Student: A phenylalanine, directly followed by another, stands out in a loop of this site. The target is a DUF1540 domain-containing protein from Terrisporobacter: MSEKKLYCQATNCAHNYDKCCHAGYIHIRGNSAVRTSETTCSTYFADSVGFFTSAIEVGGNTEPENIICEAYNCIYYNDSRCSADSVLINSHFSSCETFKCK

The starting design is an antibody Fv: VH: QVHLVQSGAEVKEPGSSVTVSCKASGGTFLEDAISWVRQAPGQGLEWMGGILISLGSTTSAQRFQGRVTFTADESTTTVYMDLSSLRSDDTAVYYCARIRQPEKGERDKKSGLSFDSWGQGTLVTVSS VL: EIVMTQSPATLSLSSGERATLSCRASRSVKNYLAWYQQKPGQAPRLLIYDASNRATGFSARFAGSGSGTEFTLTISSLQSEDSAIYYCQQSAEKKPVTFGQGTKVEIK

Tutor: Those rings are Phe51 and Phe52. We'll label antibody residues HC or LC, for heavy or light chain, and number each chain sequentially; unlabelled residues are the target's. All structures and outcomes here are computed predictions, not measurements.

Student: What happens with HC Ser57Asn and HC Thr59Pro? The serine touches Ala55, and the threonine lies against both rings.

Tutor: Predicted affinity is essentially unchanged. HC Asn57 hydrogen-bonds to the Phe52 backbone and HC Pro59 keeps both ring contacts, but the starting design stays.

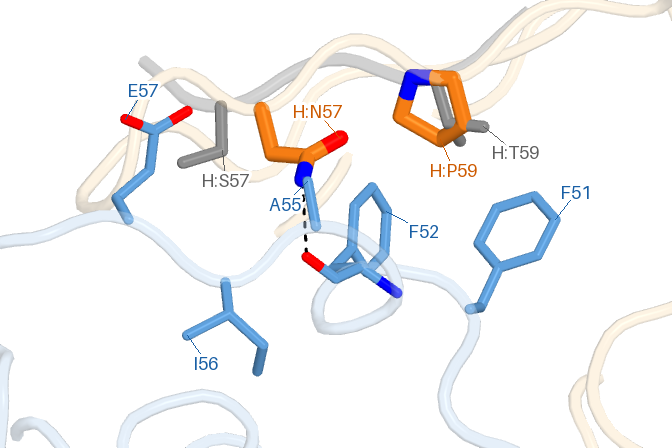
HC Ser57Asn and HC Thr59Pro near Phe51, Phe52 and Ala55, with old side chains gray, new ones orange and target residues blue. Here and below, any dashes link polar atoms that lie close in one sampled model; the description keeps to bonds found in a majority of the models.

Student: And HC Leu30Arg with HC Ser54Tyr? The leucine has no consistent contact, and the serine grazes His15.

Tutor: Predicted affinity rises, making this the best design so far. HC Tyr54 hydrogen-bonds to the Tyr25 backbone and rests on Thr43, while HC Arg30 finds no regular partner. The tyrosine's reach may help, but the replacements aren't separated.

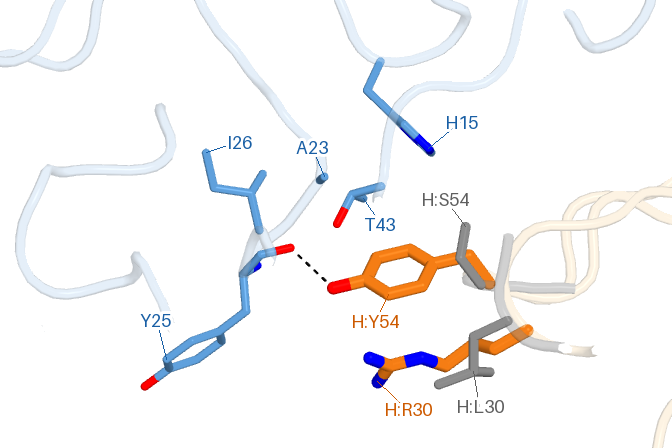
HC Ser54Tyr and HC Leu30Arg with His15, Tyr25 and Thr43.

Student: Suppose that tyrosine changes, HC Tyr54Trp, alongside HC Leu52Lys and HC Ser111Arg. The leucine sits against Phe45 and Phe52; the serine's backbone bonds to Ser48.

Tutor: Predicted affinity falls sharply, and we keep the previous design. No reliable binding arrangement emerges, so contacts can't explain it. Putting a charge against two aromatic rings is one suspect.

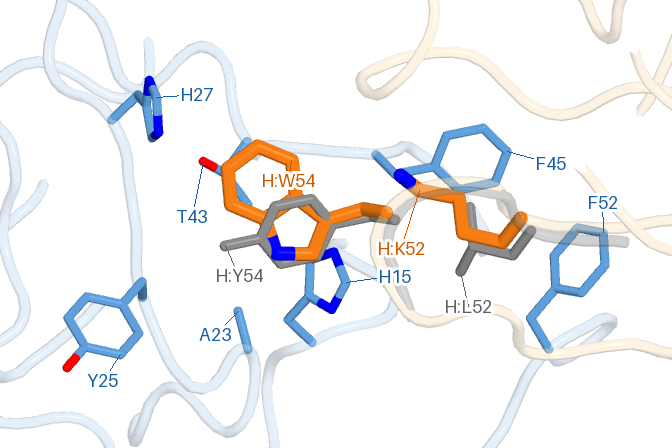
HC Tyr54Trp and HC Leu52Lys with Tyr25, Thr43, Phe45 and Phe52.

Student: What about reversing it, HC Tyr54Ser, with HC Thr28Ile and LC Val97Ile? The threonine brushes Arg29, and the valine touches Phe51.

Tutor: Predicted affinity is higher, and all three carry forward. HC Ser54 hydrogen-bonds to His15, and the isoleucines keep their predecessors' contacts. HC Arg30 now bonds to the Ala23 backbone and to Tyr25's backbone and side chain. Perhaps removing the tyrosine gives the arginine room.

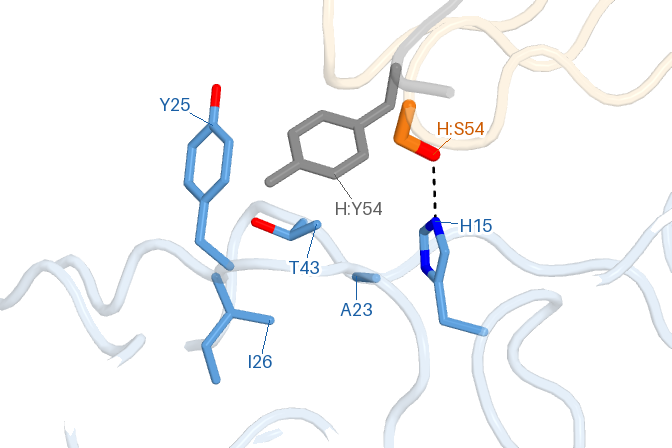
HC Tyr54Ser with His15, Ala23 and Tyr25.

Student: Next come HC Gly50Gln, HC Arg107Asp and HC Leu113Asp. The glycine skims Phe52 and the leucine touches Phe51. The arginine hydrogen-bonds to Asn12, Thr40, Cys41 and Tyr44.

Tutor: They are predicted to impair binding severely and are dropped. HC Asp107 loses that whole network, and HC Asp113 puts a charge against Phe51. HC Gln50 meets Phe52, which loses HC Thr59 and HC Ile99. Any of these could be costly.

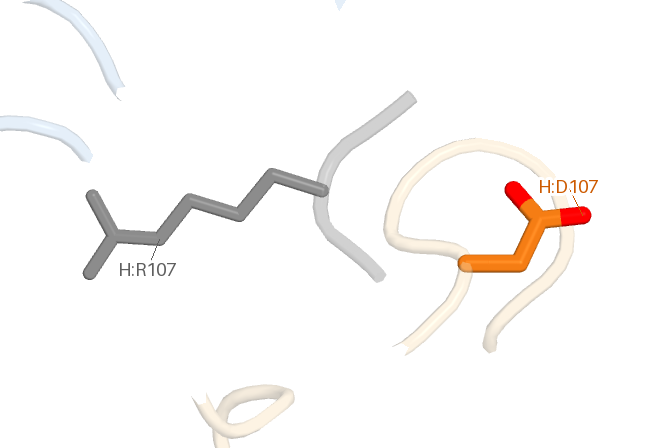
HC Arg107Asp, with the old binder laid onto the new pose and no target residue close enough to draw.

Student: How about HC Leu113Tyr at that Phe51 contact, with HC Glu31Ala? The glutamate forms a salt bridge with Arg29, bonds to Ser42 and touches Thr43.

Tutor: Predicted affinity is much lower, so neither stays. HC Ala31 keeps only Thr43. HC Tyr113 bonds to Asp47 and touches Val49 and both rings, but several LC contacts disappear. The lost salt bridge or the tyrosine's bulk may outweigh the additions.

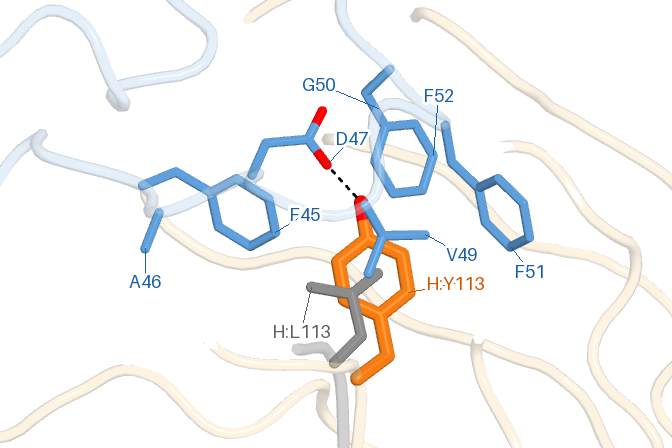
HC Leu113Tyr with Asp47, Val49, Phe51 and Phe52.

Student: Take HC Ile28Thr, HC Gly105Glu and HC Ser111Thr. The isoleucine and glycine only graze Arg29 and Phe93, respectively, and the serine has its backbone bond to Ser48.

Tutor: Together they are predicted to improve binding, giving a new best design so far. HC Glu105 lies against Phe93, HC Thr111 keeps the backbone bond, and HC Thr28 has no lasting contact. HC Glu31 also gains a bond to Thr43. The glutamate's methylenes may cover Phe93 as glycine cannot, though its share is unknown.

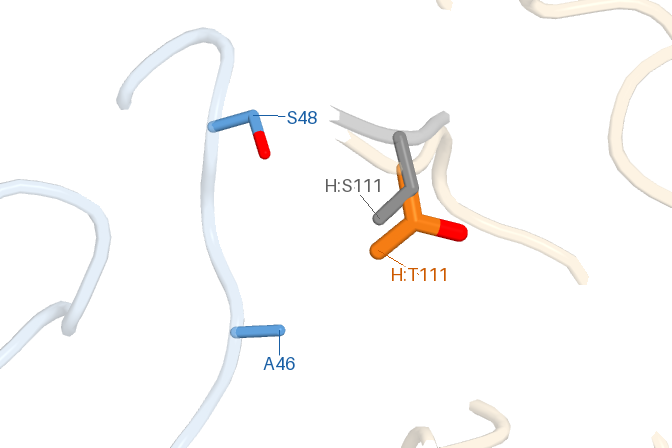
HC Ser111Thr with Ala46 and Ser48.

Student: What if HC Gly50Ser accompanies HC Leu52Lys? The glycine is just within reach of Phe52, and the leucine contacts Phe45 and Phe52.

Tutor: Predicted affinity falls, and both are set aside. HC Ser50 meets Phe52 and HC Lys52 still touches both rings, but HC Glu31 loses its salt bridge and its Ser42 bond. Lysine's charge probably suits this greasy patch poorly.

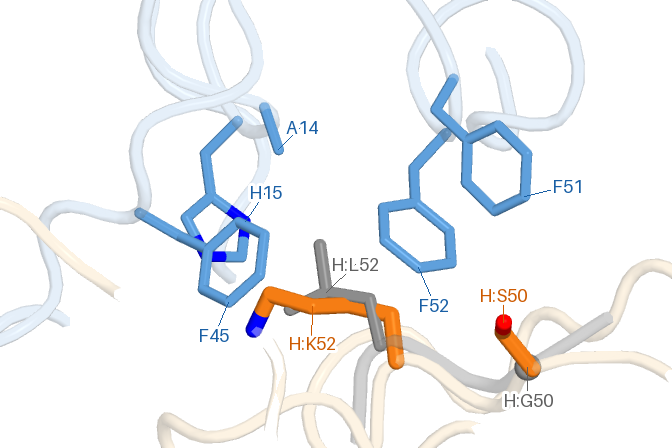
HC Leu52Lys and HC Gly50Ser with Phe45, Phe51 and Phe52.

Student: And HC Leu52Thr there, with HC Ile51Leu, where the isoleucine makes glancing contact with Phe52?

Tutor: Predicted affinity drops steeply, so we keep neither. HC Leu51 remains peripheral and HC Thr52 reaches both rings, but HC Ala33 loses Phe52 and HC Ser54 loses His15. Like lysine, threonine may lack the nonpolar surface that seats this loop.

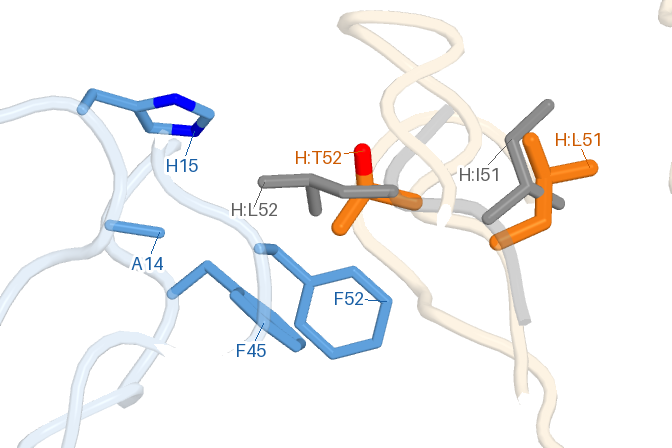
HC Leu52Thr and HC Ile51Leu with His15, Phe45 and Phe52.

Student: Consider HC Arg30Gly, HC Ser54Thr and HC Glu105Gly. These residues currently hold Ala23 and Tyr25, His15, and Phe93, respectively.

Tutor: Predicted affinity is lower, and the best design so far stands. HC Thr54 preserves the His15 bond, but HC Gly30 loses the arginine's contacts and HC Gly105 only skims His92 and Phe93. The two missing side chains are the likelier cause.

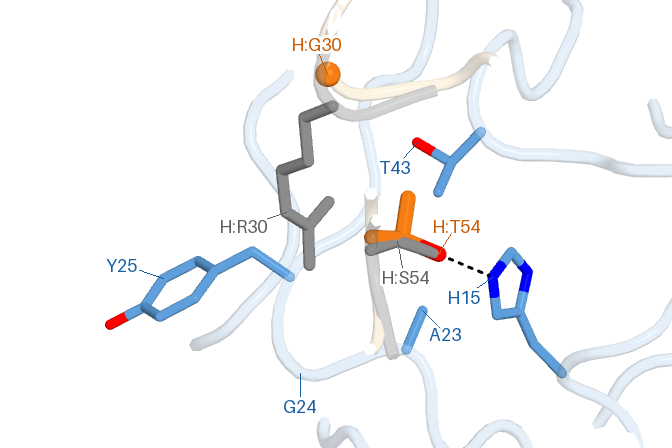
HC Ser54Thr and HC Arg30Gly with His15, Ala23 and Tyr25.

Student: What of HC Ser54Met, at the His15 bond, with HC Lys110Arg and LC Lys95Met? The HC lysine touches Ser48; the LC lysine has no regular partner.

Tutor: This variant is predicted to impair binding greatly and is discarded. HC Arg110 adds a bond to the Ser48 backbone, and LC Met95 stays unengaged. HC Met54 spreads over His15, Ala23, Tyr25 and Thr43 without hydrogen bonding, while HC Arg30 loses its bonds to the target's backbone. The two may compete for space.

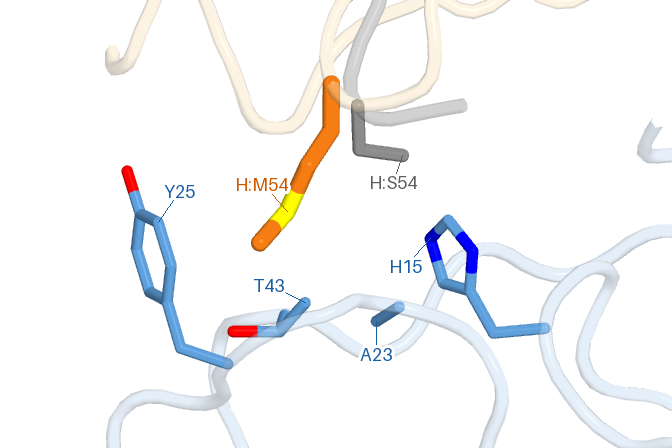
HC Ser54Met with His15, Ala23, Tyr25 and Thr43.

Student: How do HC Glu31Gly and HC Gly50Trp fare? The glutamate holds Arg29, Ser42 and Thr43, and the glycine lightly contacts Phe52.

Tutor: Predicted affinity falls, so neither is kept. HC Gly31 gives up the salt bridge and hydrogen bonds. HC Trp50 reaches Phe51 and Phe52, but HC Ala33, HC Thr59 and HC Ile99 all lose Phe52. The indole may displace a ring that was already well housed.

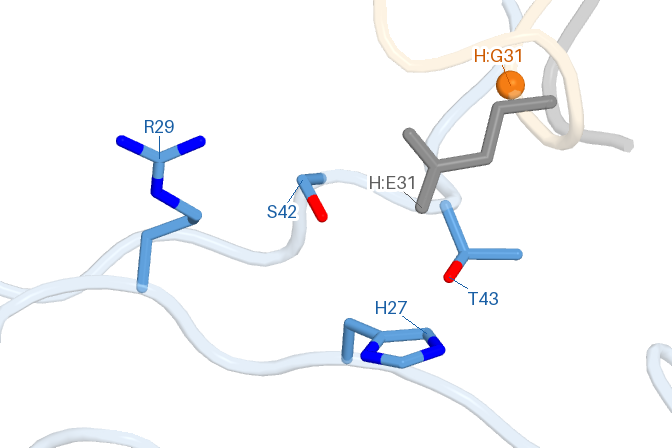
HC Glu31Gly with Arg29, Ser42 and Thr43.

Student: And HC Arg30Gly with HC Ser54Ile and LC Tyr32Phe? The arginine bonds to Ala23 and Tyr25, the serine to His15, and the tyrosine rests on Val49.

Tutor: The combination is predicted to impair binding and is left behind. LC Phe32 keeps Val49, HC Gly30 has no steady partner, and HC Ile54 leaves His15 for Ala23 and Tyr25. Nonpolar contact there apparently doesn't repay the lost hydrogen bonds.

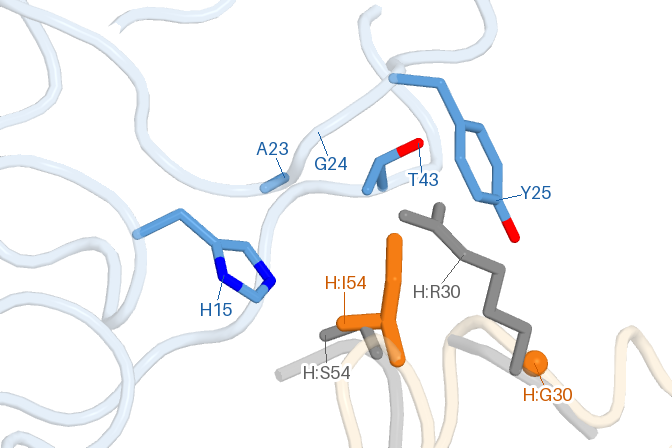
HC Ser54Ile and HC Arg30Gly with His15, Ala23 and Tyr25.

Student: What do HC Thr111Asn and HC Leu113Ser do to the backbone bond with Ser48 and the contact with Phe51?

Tutor: Predicted affinity is lower, so the earlier residues stay. HC Asn111 loses the bond, and HC Ser113 only brushes Val49 and Phe51. Given the aspartate and tyrosine variants, Phe51 seems to prefer a medium-sized nonpolar neighbour, though position 113 never changes alone.

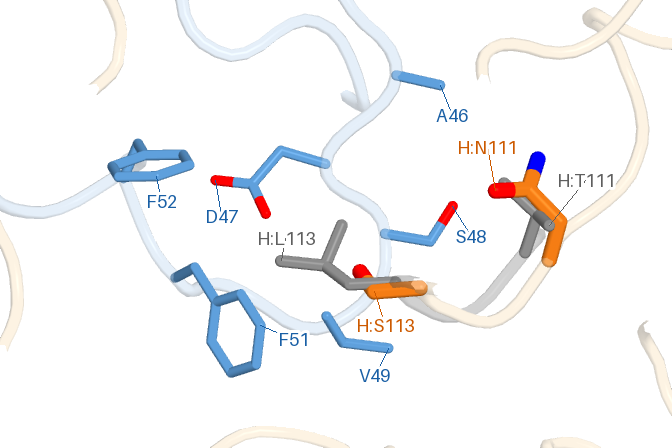
HC Leu113Ser and HC Thr111Asn with Ser48, Val49 and Phe51.

Student: Then there are HC Ser54Glu, HC Glu105Trp and LC Lys94Phe. The serine bonds to His15, the glutamate touches Phe93, and the lysine lies along Val49 and Gly50.

Tutor: Predicted affinity falls a long way, and none is adopted. HC Trp105 keeps Phe93, while LC Phe94 shifts to Phe51. HC Glu54 loses His15, and HC Arg30 again loses its bonds to the target's backbone, plausibly disturbed by the longer neighbour.

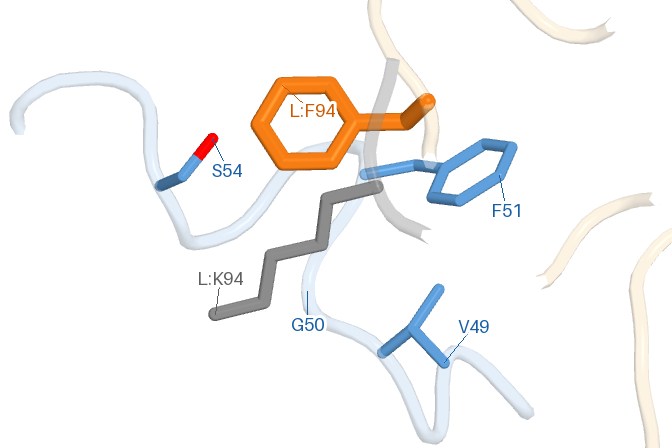
LC Lys94Phe with Val49, Gly50 and Phe51.

Student: Which design is best overall?

Tutor: The one carrying HC Leu30Arg, HC Gly105Glu, HC Ser111Thr and LC Val97Ile. Its interface is confidently modelled, and its predicted affinity is far higher than at the start: VH: QVHLVQSGAEVKEPGSSVTVSCKASGGTFREDAISWVRQAPGQGLEWMGGILISLGSTTSAQRFQGRVTFTADESTTTVYMDLSSLRSDDTAVYYCARIRQPEKEERDKKTGLSFDSWGQGTLVTVSS VL: EIVMTQSPATLSLSSGERATLSCRASRSVKNYLAWYQQKPGQAPRLLIYDASNRATGFSARFAGSGSGTEFTLTISSLQSEDSAIYYCQQSAEKKPITFGQGTKVEIK

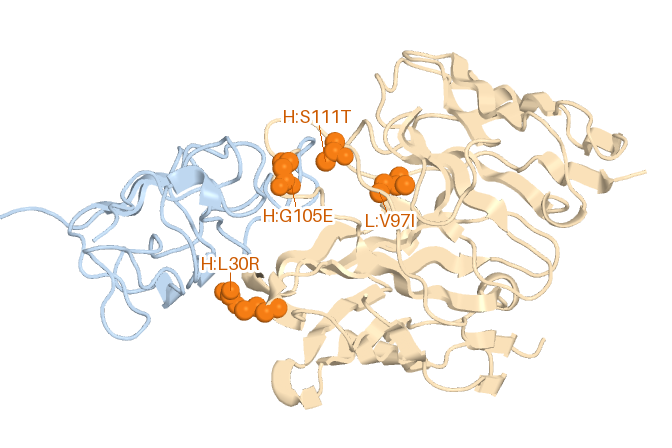
The final complex, target pale blue and binder pale orange, with side chains that differ from the start as orange spheres.

Student: So what does this target want?

Tutor: The predictions favor nonpolar cover for its phenylalanines: HC Ala33, HC Leu52 and HC Ile99 on Phe45 and Phe52, and HC Leu113 and LC Ile97 on Phe51, with glycine leaving room at HC position 50.

Around that core, they favor specific polar partners: HC Glu31 for Arg29, Ser42 and Thr43; HC Arg30 for Ala23 and Tyr25; a small HC Ser54 for His15; and HC Arg107 for Asn12, Thr40, Cys41 and Tyr44. HC Thr111 bonds to Ser48, and HC Glu105 rests on Phe93.

They disfavor charged or small polar replacements for the core leucines, bulk that crowds the rings or HC Arg30, and stripping away hydrogen-bonding side chains. Because replacements come in groups, each single-position preference remains an inference.